# Substitutions in a minibinder against a bacterial cysteine hydrolase

Target, a bacterial cysteine hydrolase: MEKVLMAKFTTLSPGKTALLVIDVQQALFTRHDPVFNGWKVIETINALVARAHLFGVRVVYIQHENDSILKKDSDGWQLHPDLKPKATDLRIHKKKGNAFLGTTLQSDLEARGIKHLLITGLVTQGCVRATSLGGLEIDYNVFLVQGAHSNYNKDAESVIEKQEAELQEASVHLVTHEQIDFN

Starting binder, 71 residues: MSENKKELIKILDLKFLGVEEVKEKVLEKLKNNPDGSAKEEIVSLLIEAGGANKEEAESVFKKLMEVVKKQ

Predicted structure:
């Protein structure tokens, strides 16, 4: 790597950064097939959210809705009960994989001067991928938080490895939550 | 038509909840190919983008076609 100094830590200005928590909803966790490392994913998200709140980083909880098991206001549609949202956090309800489509997400973030997206949530190859690429398409700097996204496929680790490699090739930055410095 | 689409979504949600772009593509291919001629394309989508193995993808396709053929 030609830029050695940038590889160790990622410094993100709190005022220009939003943390997206994508589709971490009860229905994903009550399925027969478990979310790979599901408990650790929620723990990592909550640790990052706590730091985001401490430093004034915008947190956005995103919930998918459909006409089936993610029907709005159903038990399955609700955020996972172990998440720790605050009343000041943004909530976005979406019907497409890419959270920017058909929602106020872009206008909400632009109104707040956001330039950097920290991506977490479910599932790796689905809404996480679609929103990451959607953010790149509209000129955000996109950071996928390793260990803070997952899926429930039988070969979940291979899904994660494939998607992280493809997203990195598309210019998504891969980071761990420990590598993030809010100042 | 609305009821059939809801049933197709339920089938897809059992194995592909959270993989919305793939589900949308599968639903579109079923709409345009109600005779089942898009089988290999749909199975490939379920495997390559959806993360399923071949057995799961083929089982899901069979269930989807049972609904499509009920019209």
């Amino acid at each position: 790597m030609e830029k050695v100094l940038m590889a160790k830590f990622t410094t993100l200005s709190p005022g220009k950064t939003a943390l997206l928590v994508i589709d971490v909803q009860q229905a994903l966790f009550t399925r027969h097939d478990p979310v790979f490392n599901g408990w650790k994913v929620i723990e990592t998200i909550n640790a990052l959210v706590a730091r985001a709140h401490l430093f004034g980083v915008r947190v956005v909880y995103i919930q998918h809705e459909n006409d089936s098991i993610l029907k709005k206001d159903s038990d399955g549609w609700q955020l996972h009960p172990d998440l720790k949202p605050k009343a000041t956090d943004l909530r976005i309800h979406k019907k497409k994989g890419n959270a920017f489509l058909g929602t106020t997400l872009q206008s909400d973030l632009e109104a707040r001067g956001i330039k950097h997206l920290l991506i977490t949530g479910l599932v790796t190859q689905g809404c996480v991928r679609a929103t990451s690429l959607g953010g790149l398409e509209i000129d955000y700097n996109v950071f996928l938080v390793q260990g803070a996204h997952s899926n429930y496929n039988k070969d979940a680790e291979s899904v994660i490895e494939k998607q992280e490699a493809e997203l990195q090739e598309a210019s998504v930055h891969l980071v761990t939550h420990e590598q993030i410095d809010f100042n | 038509m609305s009821e059939n689409k809801k049933e197709l979504i339920k089938i897809l949600d059992l194995k592909f909840l959270g993989v919305e772009e793939v589900k949308e593509k599968v639903l579109e291919k079923l709409k345009n190919n109600p005779d089942g001629s898009a089988k290999e394309e749909i199975v490939s989508l379920l495997i390559e983008a959806g993360g399923a193995n071949k057995e799961e993808a083929e089982s899901v396709f069979k269930k989807l076609m049972e609904v499509v053929k009920k019209q």

The site consists mostly of target loops. Binder Leu17 sits against a hydrophobic patch formed by target Leu28, Ile69 and Leu70, while binder Glu20 reaches target His64, Gly97 and Cys127. A second stretch of the binder, around Gly50 and Gly51, meets target Gln125 and Asn153.

All structures and outcomes here are computed predictions, and none has been measured. Each mutant is built on the current lead, the best design so far, and compared with it.

## L17V and E20Q

Binder Leu17 covers the hydrophobic patch, and binder Glu20 hydrogen-bonds to target His64. Per the model, L17V with E20Q probably impairs recognition of the target.

The mutant has no reliable placement. Valine may fall short of the patch, and glutamine removes a charge, but their effects cannot be separated. The starting design remains the current lead.

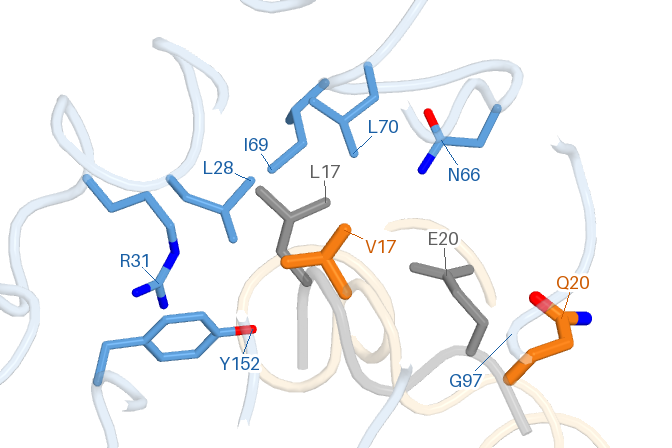
L17V and E20Q near target Leu28, Ile69, Leu70 and Gly97, with old side chains gray, new ones orange and target residues blue. In every panel, a dashed line is a polar contact in that particular model; some don't hold up in repeat predictions, and the text doesn't count them.

## E20F and E21I

In the binder's second helix, Glu20 lies against target His64, Gly97 and Cys127, while Glu21 only grazes target Ala130. When E20F and E21I are introduced, predicted binding is weakened.

Binder Phe20 rests against target His64, Lys96 and Gly97 without the hydrogen bond, and Ile21 finds no lasting partner. Binder Leu17 also loses part of its hold. Lost polar bonding may outweigh the new packing, and neither substitution is kept.

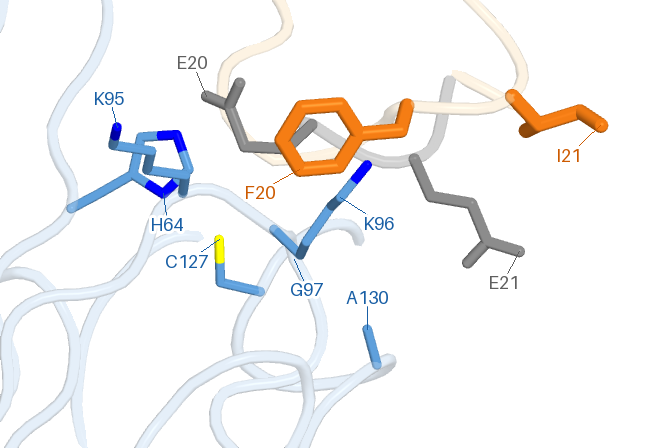
E20F and E21I near target His64, Lys96, Gly97 and Ala130.

## E20I and E56R

This mutant replaces binder Glu20, the partner of target His64, and binder Glu56, which brushes target Lys154 from the fourth helix. The pair amounts to a large downgrade in predicted binding.

No dependable complex emerges, and the pair is dropped. Isoleucine's side chain cannot hydrogen-bond, and arginine may repel target Lys154, so either could contribute.

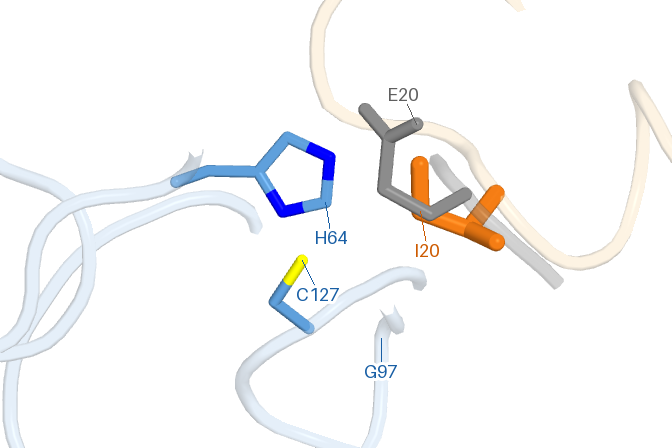
E20I near target His64, Gly97 and Cys127.

## L14F and E21R

Binder Leu14, in the first helix, makes a backbone hydrogen bond to target Arg31, and binder Glu21 hardly reaches the target. For L14F with E21R, the predicted effect on binding is strongly favorable, and this mutant becomes the current lead.

Binder Phe14 keeps the backbone bond and adds packing against target Arg31 and Ile69, whereas binder Arg21 lands near the like-charged target Arg129. The pose shifts, bringing binder Leu17 onto target His64 and taking binder Asp13 off target Ser68 and Ile69. A broad aromatic ring plausibly suits this surface, though this mutant does not isolate its effect.

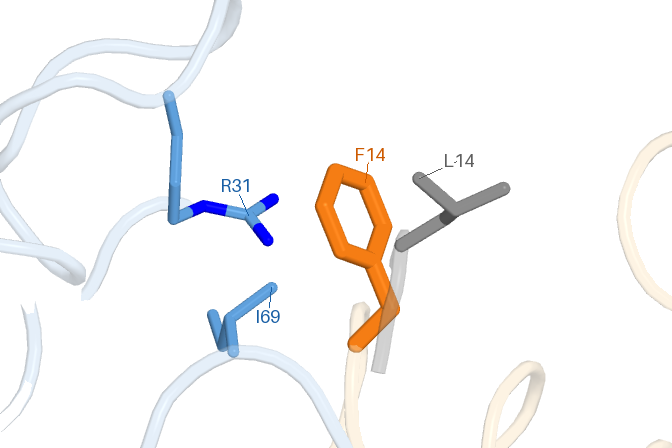
L14F near target Arg31 and Ile69.

## D13F and V19T

Binder Asp13 now only skims target Asn66, and Val19, in the binder's first loop, leans on target Gln125. With D13F and V19T, the predicted outcome is a large loss of affinity.

The model cannot settle on a pose, so contacts offer no explanation. Added bulk at position 13 and added polarity at 19 are both possible causes. Neither is carried forward.

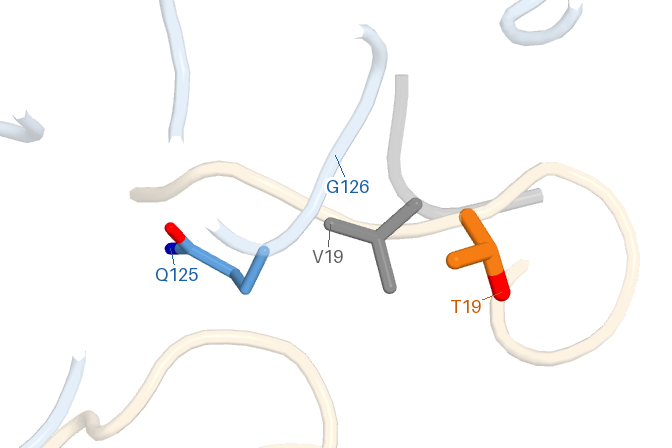
V19T, laid onto the earlier design's pose, near target Gln125 and Gly126.

## V19Q

Binder Val19, resting on target Gln125, becomes glutamine. In the model, this mutant performs about on par with the current lead.

Gln19 still lies against target Gln125. Binder Gly50 loses its backbone hydrogen bonds to target Gln125 and Asn153, while binder Glu20 gains contact with target Lys96. The position appears to tolerate a longer, neutral polar side chain, but the current lead keeps valine.

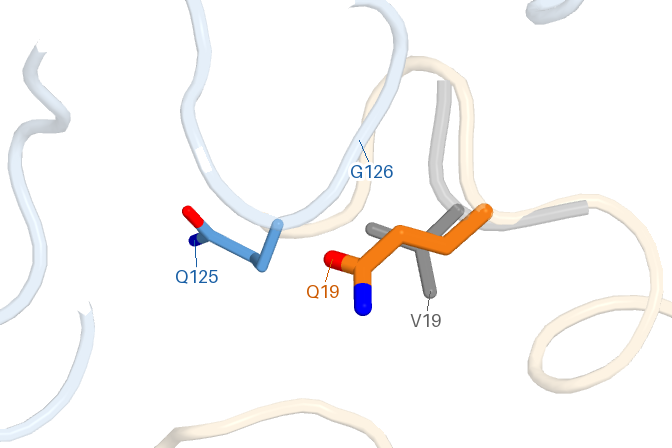
V19Q near target Gln125 and Gly126.

## V19D

The same binder valine, next to target Gln125, becomes aspartate. Per the model, V19D probably impairs recognition severely.

The mutant yields no trustworthy pose and is dropped. Since glutamine is tolerated, polarity alone is an unlikely cause. A short, charged side chain may pay heavily for shedding water while offering little packing.

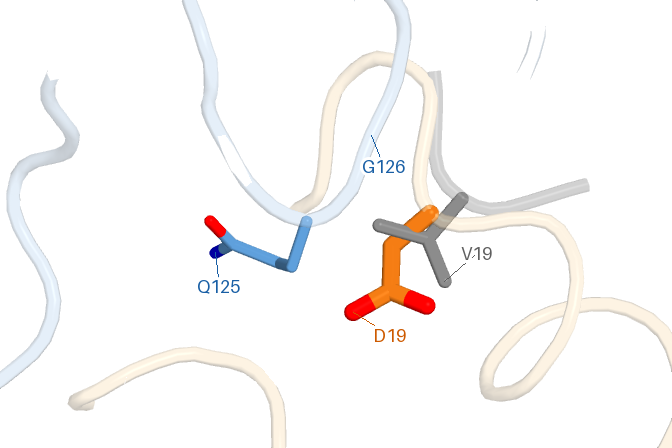
V19D near target Gln125 and Gly126.

## E20D

In the current lead, binder Glu20 hydrogen-bonds to the backbone of target Gly97. When E20D shortens it by one methylene group, predicted binding is improved, and the mutant becomes the current lead.

Asp20 makes the same bond, and binder Lys10 loses its contact with target Ser68, so the contacts do not explain the gain. Perhaps the shorter acid gives up less flexibility on binding.

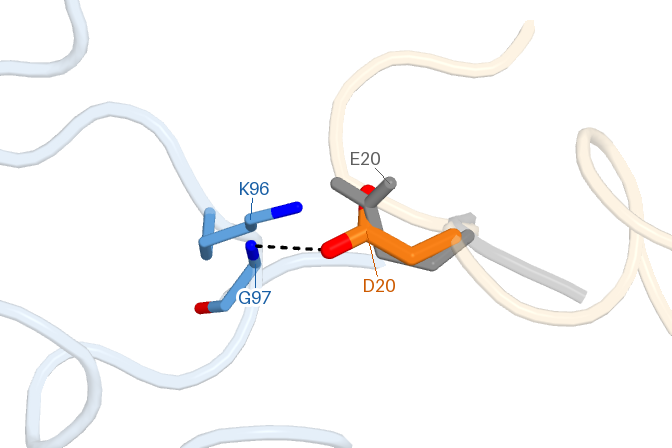
E20D near target Lys96 and Gly97.

## L17Q

Binder Leu17 nestles against target Leu28, His64 and Leu70. Changing it to glutamine is a major downgrade to modelled binding, and leucine stays.

Gln17 forms hydrogen bonds to target His64 and Asn66 but no longer touches Leu28. The new bonds probably fail to repay the cost of placing an amide against a hydrophobic patch, since that amide bonds just as readily to water.

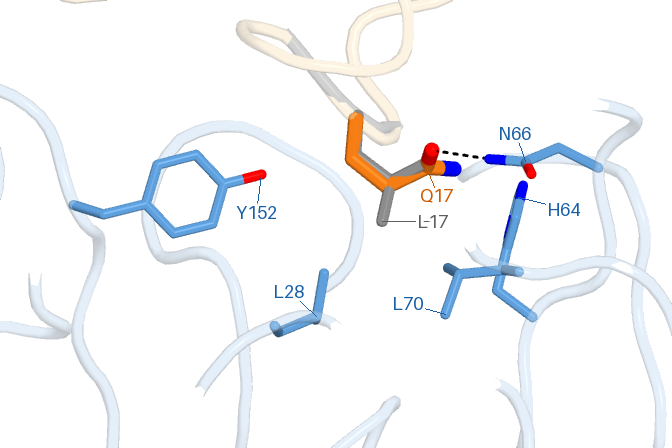
L17Q near target Leu28, His64, Asn66 and Leu70.

## G51V

Binder Gly51, in the loop after the third helix, hydrogen-bonds through its backbone to target Asn153. For G51V, the model's call on binding is strongly unfavorable, and glycine stays.

Val51 keeps that bond and adds contact with target Gln125, but binder Phe14 loses its backbone bond to target Arg31, and binder Lys10 leaves target Asp67. The branched side chain may strain the loop or nudge the whole binder out of position.

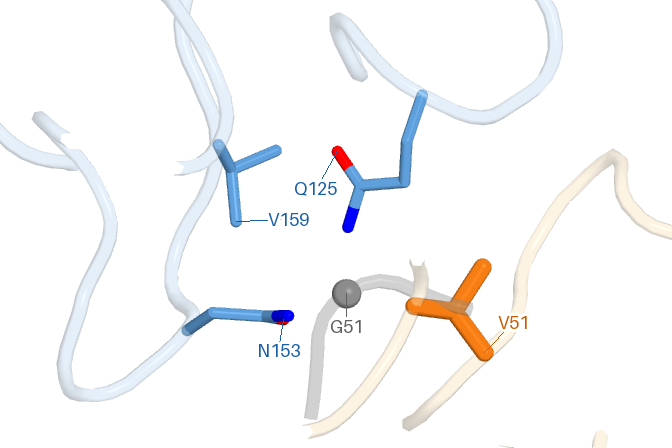
G51V near target Gln125, Asn153 and Val159.

## V19Q and R21E

Binder Val19 touches target Gln125, and binder Arg21 sits close to target Arg129. With V19Q and R21E, the predicted outcome is a gain of affinity, and both enter the current lead.

Gln19 keeps the contact with target Gln125, and binder Gly50 again loses its backbone bonds. Glu21, the starting residue restored, has no stable target contact. Because V19Q alone is neutral in an earlier background, relief of repulsion between the two arginines is the likelier source of the gain. That also points to L14F as the useful half of its pair.

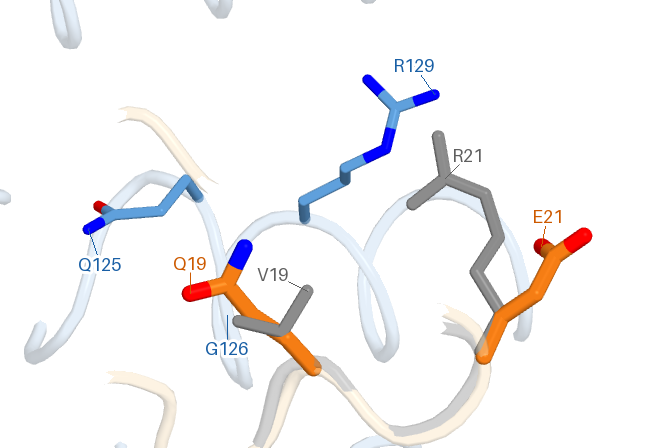
V19Q and R21E near target Gln125, Gly126 and Arg129.

## F14D and Q19S

Binder Phe14 lies against target Arg31 and Ile69, and binder Gln19 against target Gln125. In the model, the mutant carrying F14D and Q19S performs far worse than the current lead and is set aside.

Binder Asp14 gains a salt bridge to target Arg31 but gives up the ring's packing. Ser19 scarcely reaches the target, and binder Asp13 loses a hydrogen bond to target Asn66. One charge pair apparently cannot make up for these combined losses.

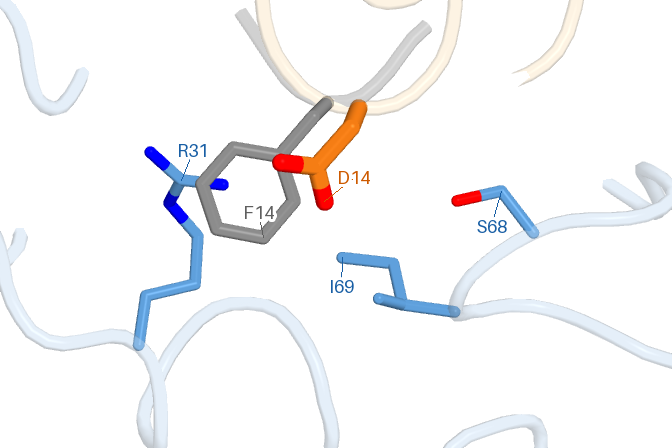
F14D near target Arg31, Ser68 and Ile69.

## K10L and E56D

Binder Lys10, in the first helix, touches target Asp67 and Ser68. Binder Glu56 lies along target Asn153 and Lys154, hydrogen-bonding to the latter's backbone. Per the model, K10L with E56D probably impairs recognition greatly, and neither is kept.

Leu10 retains only target Ser68. Asp56 forms a salt bridge with target Lys154 but loses the backbone bond and the Asn153 contact, and binder Asn53 slips off Lys154. The shorter acid may lack the reach this position needs.

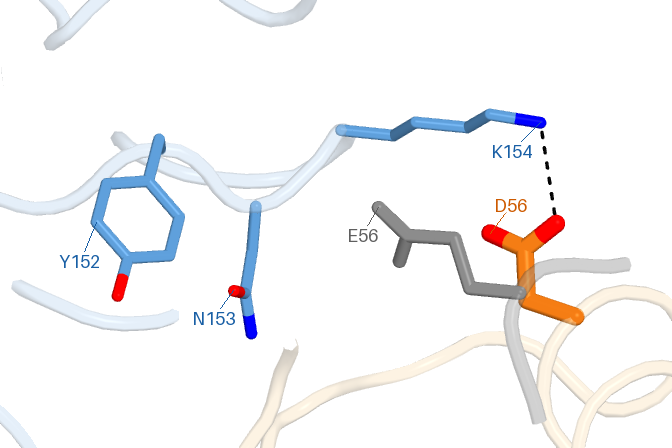
E56D near target Tyr152, Asn153 and Lys154.

## K10L

Here only binder Lys10, beside target Asp67 and Ser68, changes. When K10L is introduced, predicted binding is weakened, and lysine stays.

Leu10 again misses target Asp67, suggesting that a long, positive side chain better suits this acidic, polar edge. The loss is smaller than with the pair, which implies that E56D adds a cost of its own.

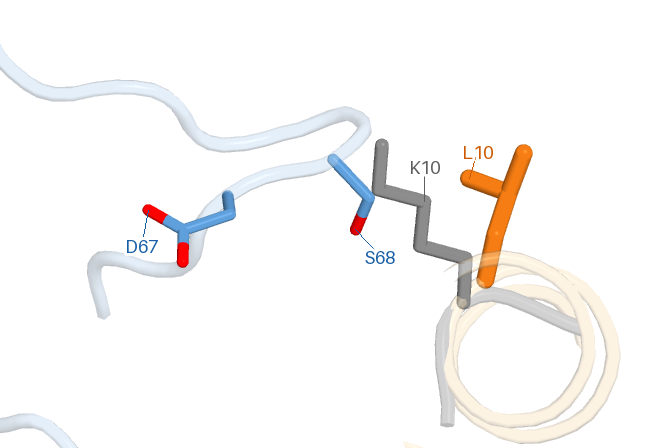
K10L near target Asp67 and Ser68.

## G18H and D20F

Binder Gly18, in the first loop, lightly touches target Gly97, Gly126, Cys127 and Ala130, and binder Asp20 bonds to the Gly97 backbone. Together, G18H and D20F are a large downgrade to expected binding and are dropped.

The model finds no convincing placement. Histidine may not fit where glycine sits, and phenylalanine removes a hydrogen-bond acceptor, but the share of each is unknown.

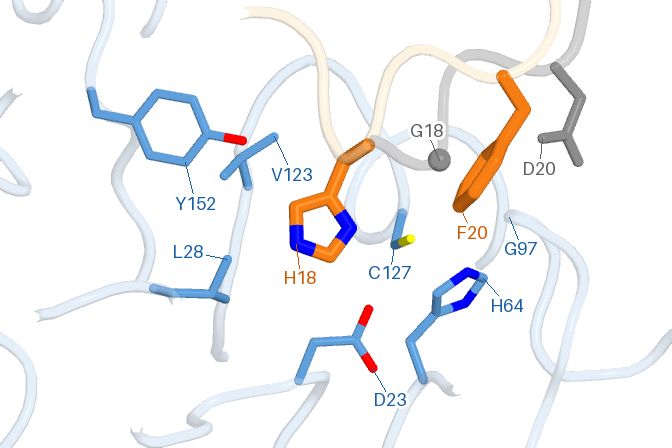
G18H and D20F near target His64, Gly97, Val123 and Cys127.

## The final design: L14F, V19Q and E20D

The best design overall: MSENKKELIKILDFKFLGQDEVKEKVLEKLKNNPDGSAKEEIVSLLIEAGGANKEEAESVFKKLMEVVKKQ

It carries L14F, V19Q and E20D, with position 21 back at glutamate. Its predicted binding is far better than that of the starting design, and its interface is modelled with confidence.

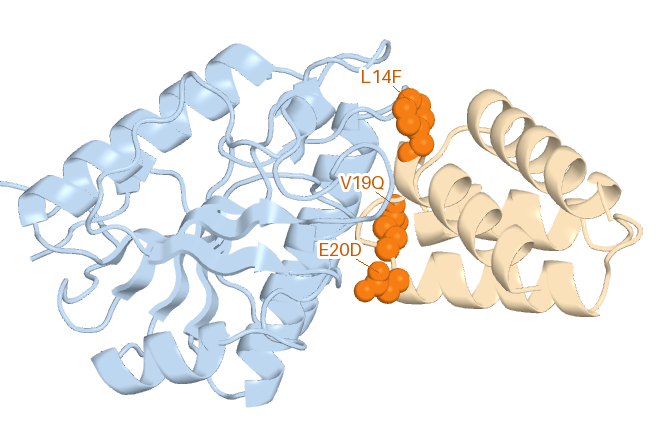
The final complex, with the target pale blue, the binder pale orange and the side chains that differ from the start as orange spheres.

## What this target wants from a binder

The predictions favor hydrophobic packing from binder Phe14 on target Arg31 and Ile69, and from binder Leu17 on target Leu28, His64 and Leu70. At binder position 20 they favor an acid, preferably aspartate, bonded to the backbone of target Gly97. Binder position 19 accepts valine or glutamine against target Gln125.

Around that core, they favor binder Lys10 beside target Asp67, and binder Glu56 reaching the backbone of target Lys154. Glycine is preferred at binder position 51 and possibly at 18, which is changed only in a pair.

The predictions argue against aspartate at binder position 19, a positive charge at 21 near target Arg129, and a branched side chain at 51. They also discourage trading packing for polar contacts, since the mutants that gain a hydrogen bond or salt bridge that way at positions 14, 17 or 56 are all predicted to bind much less well.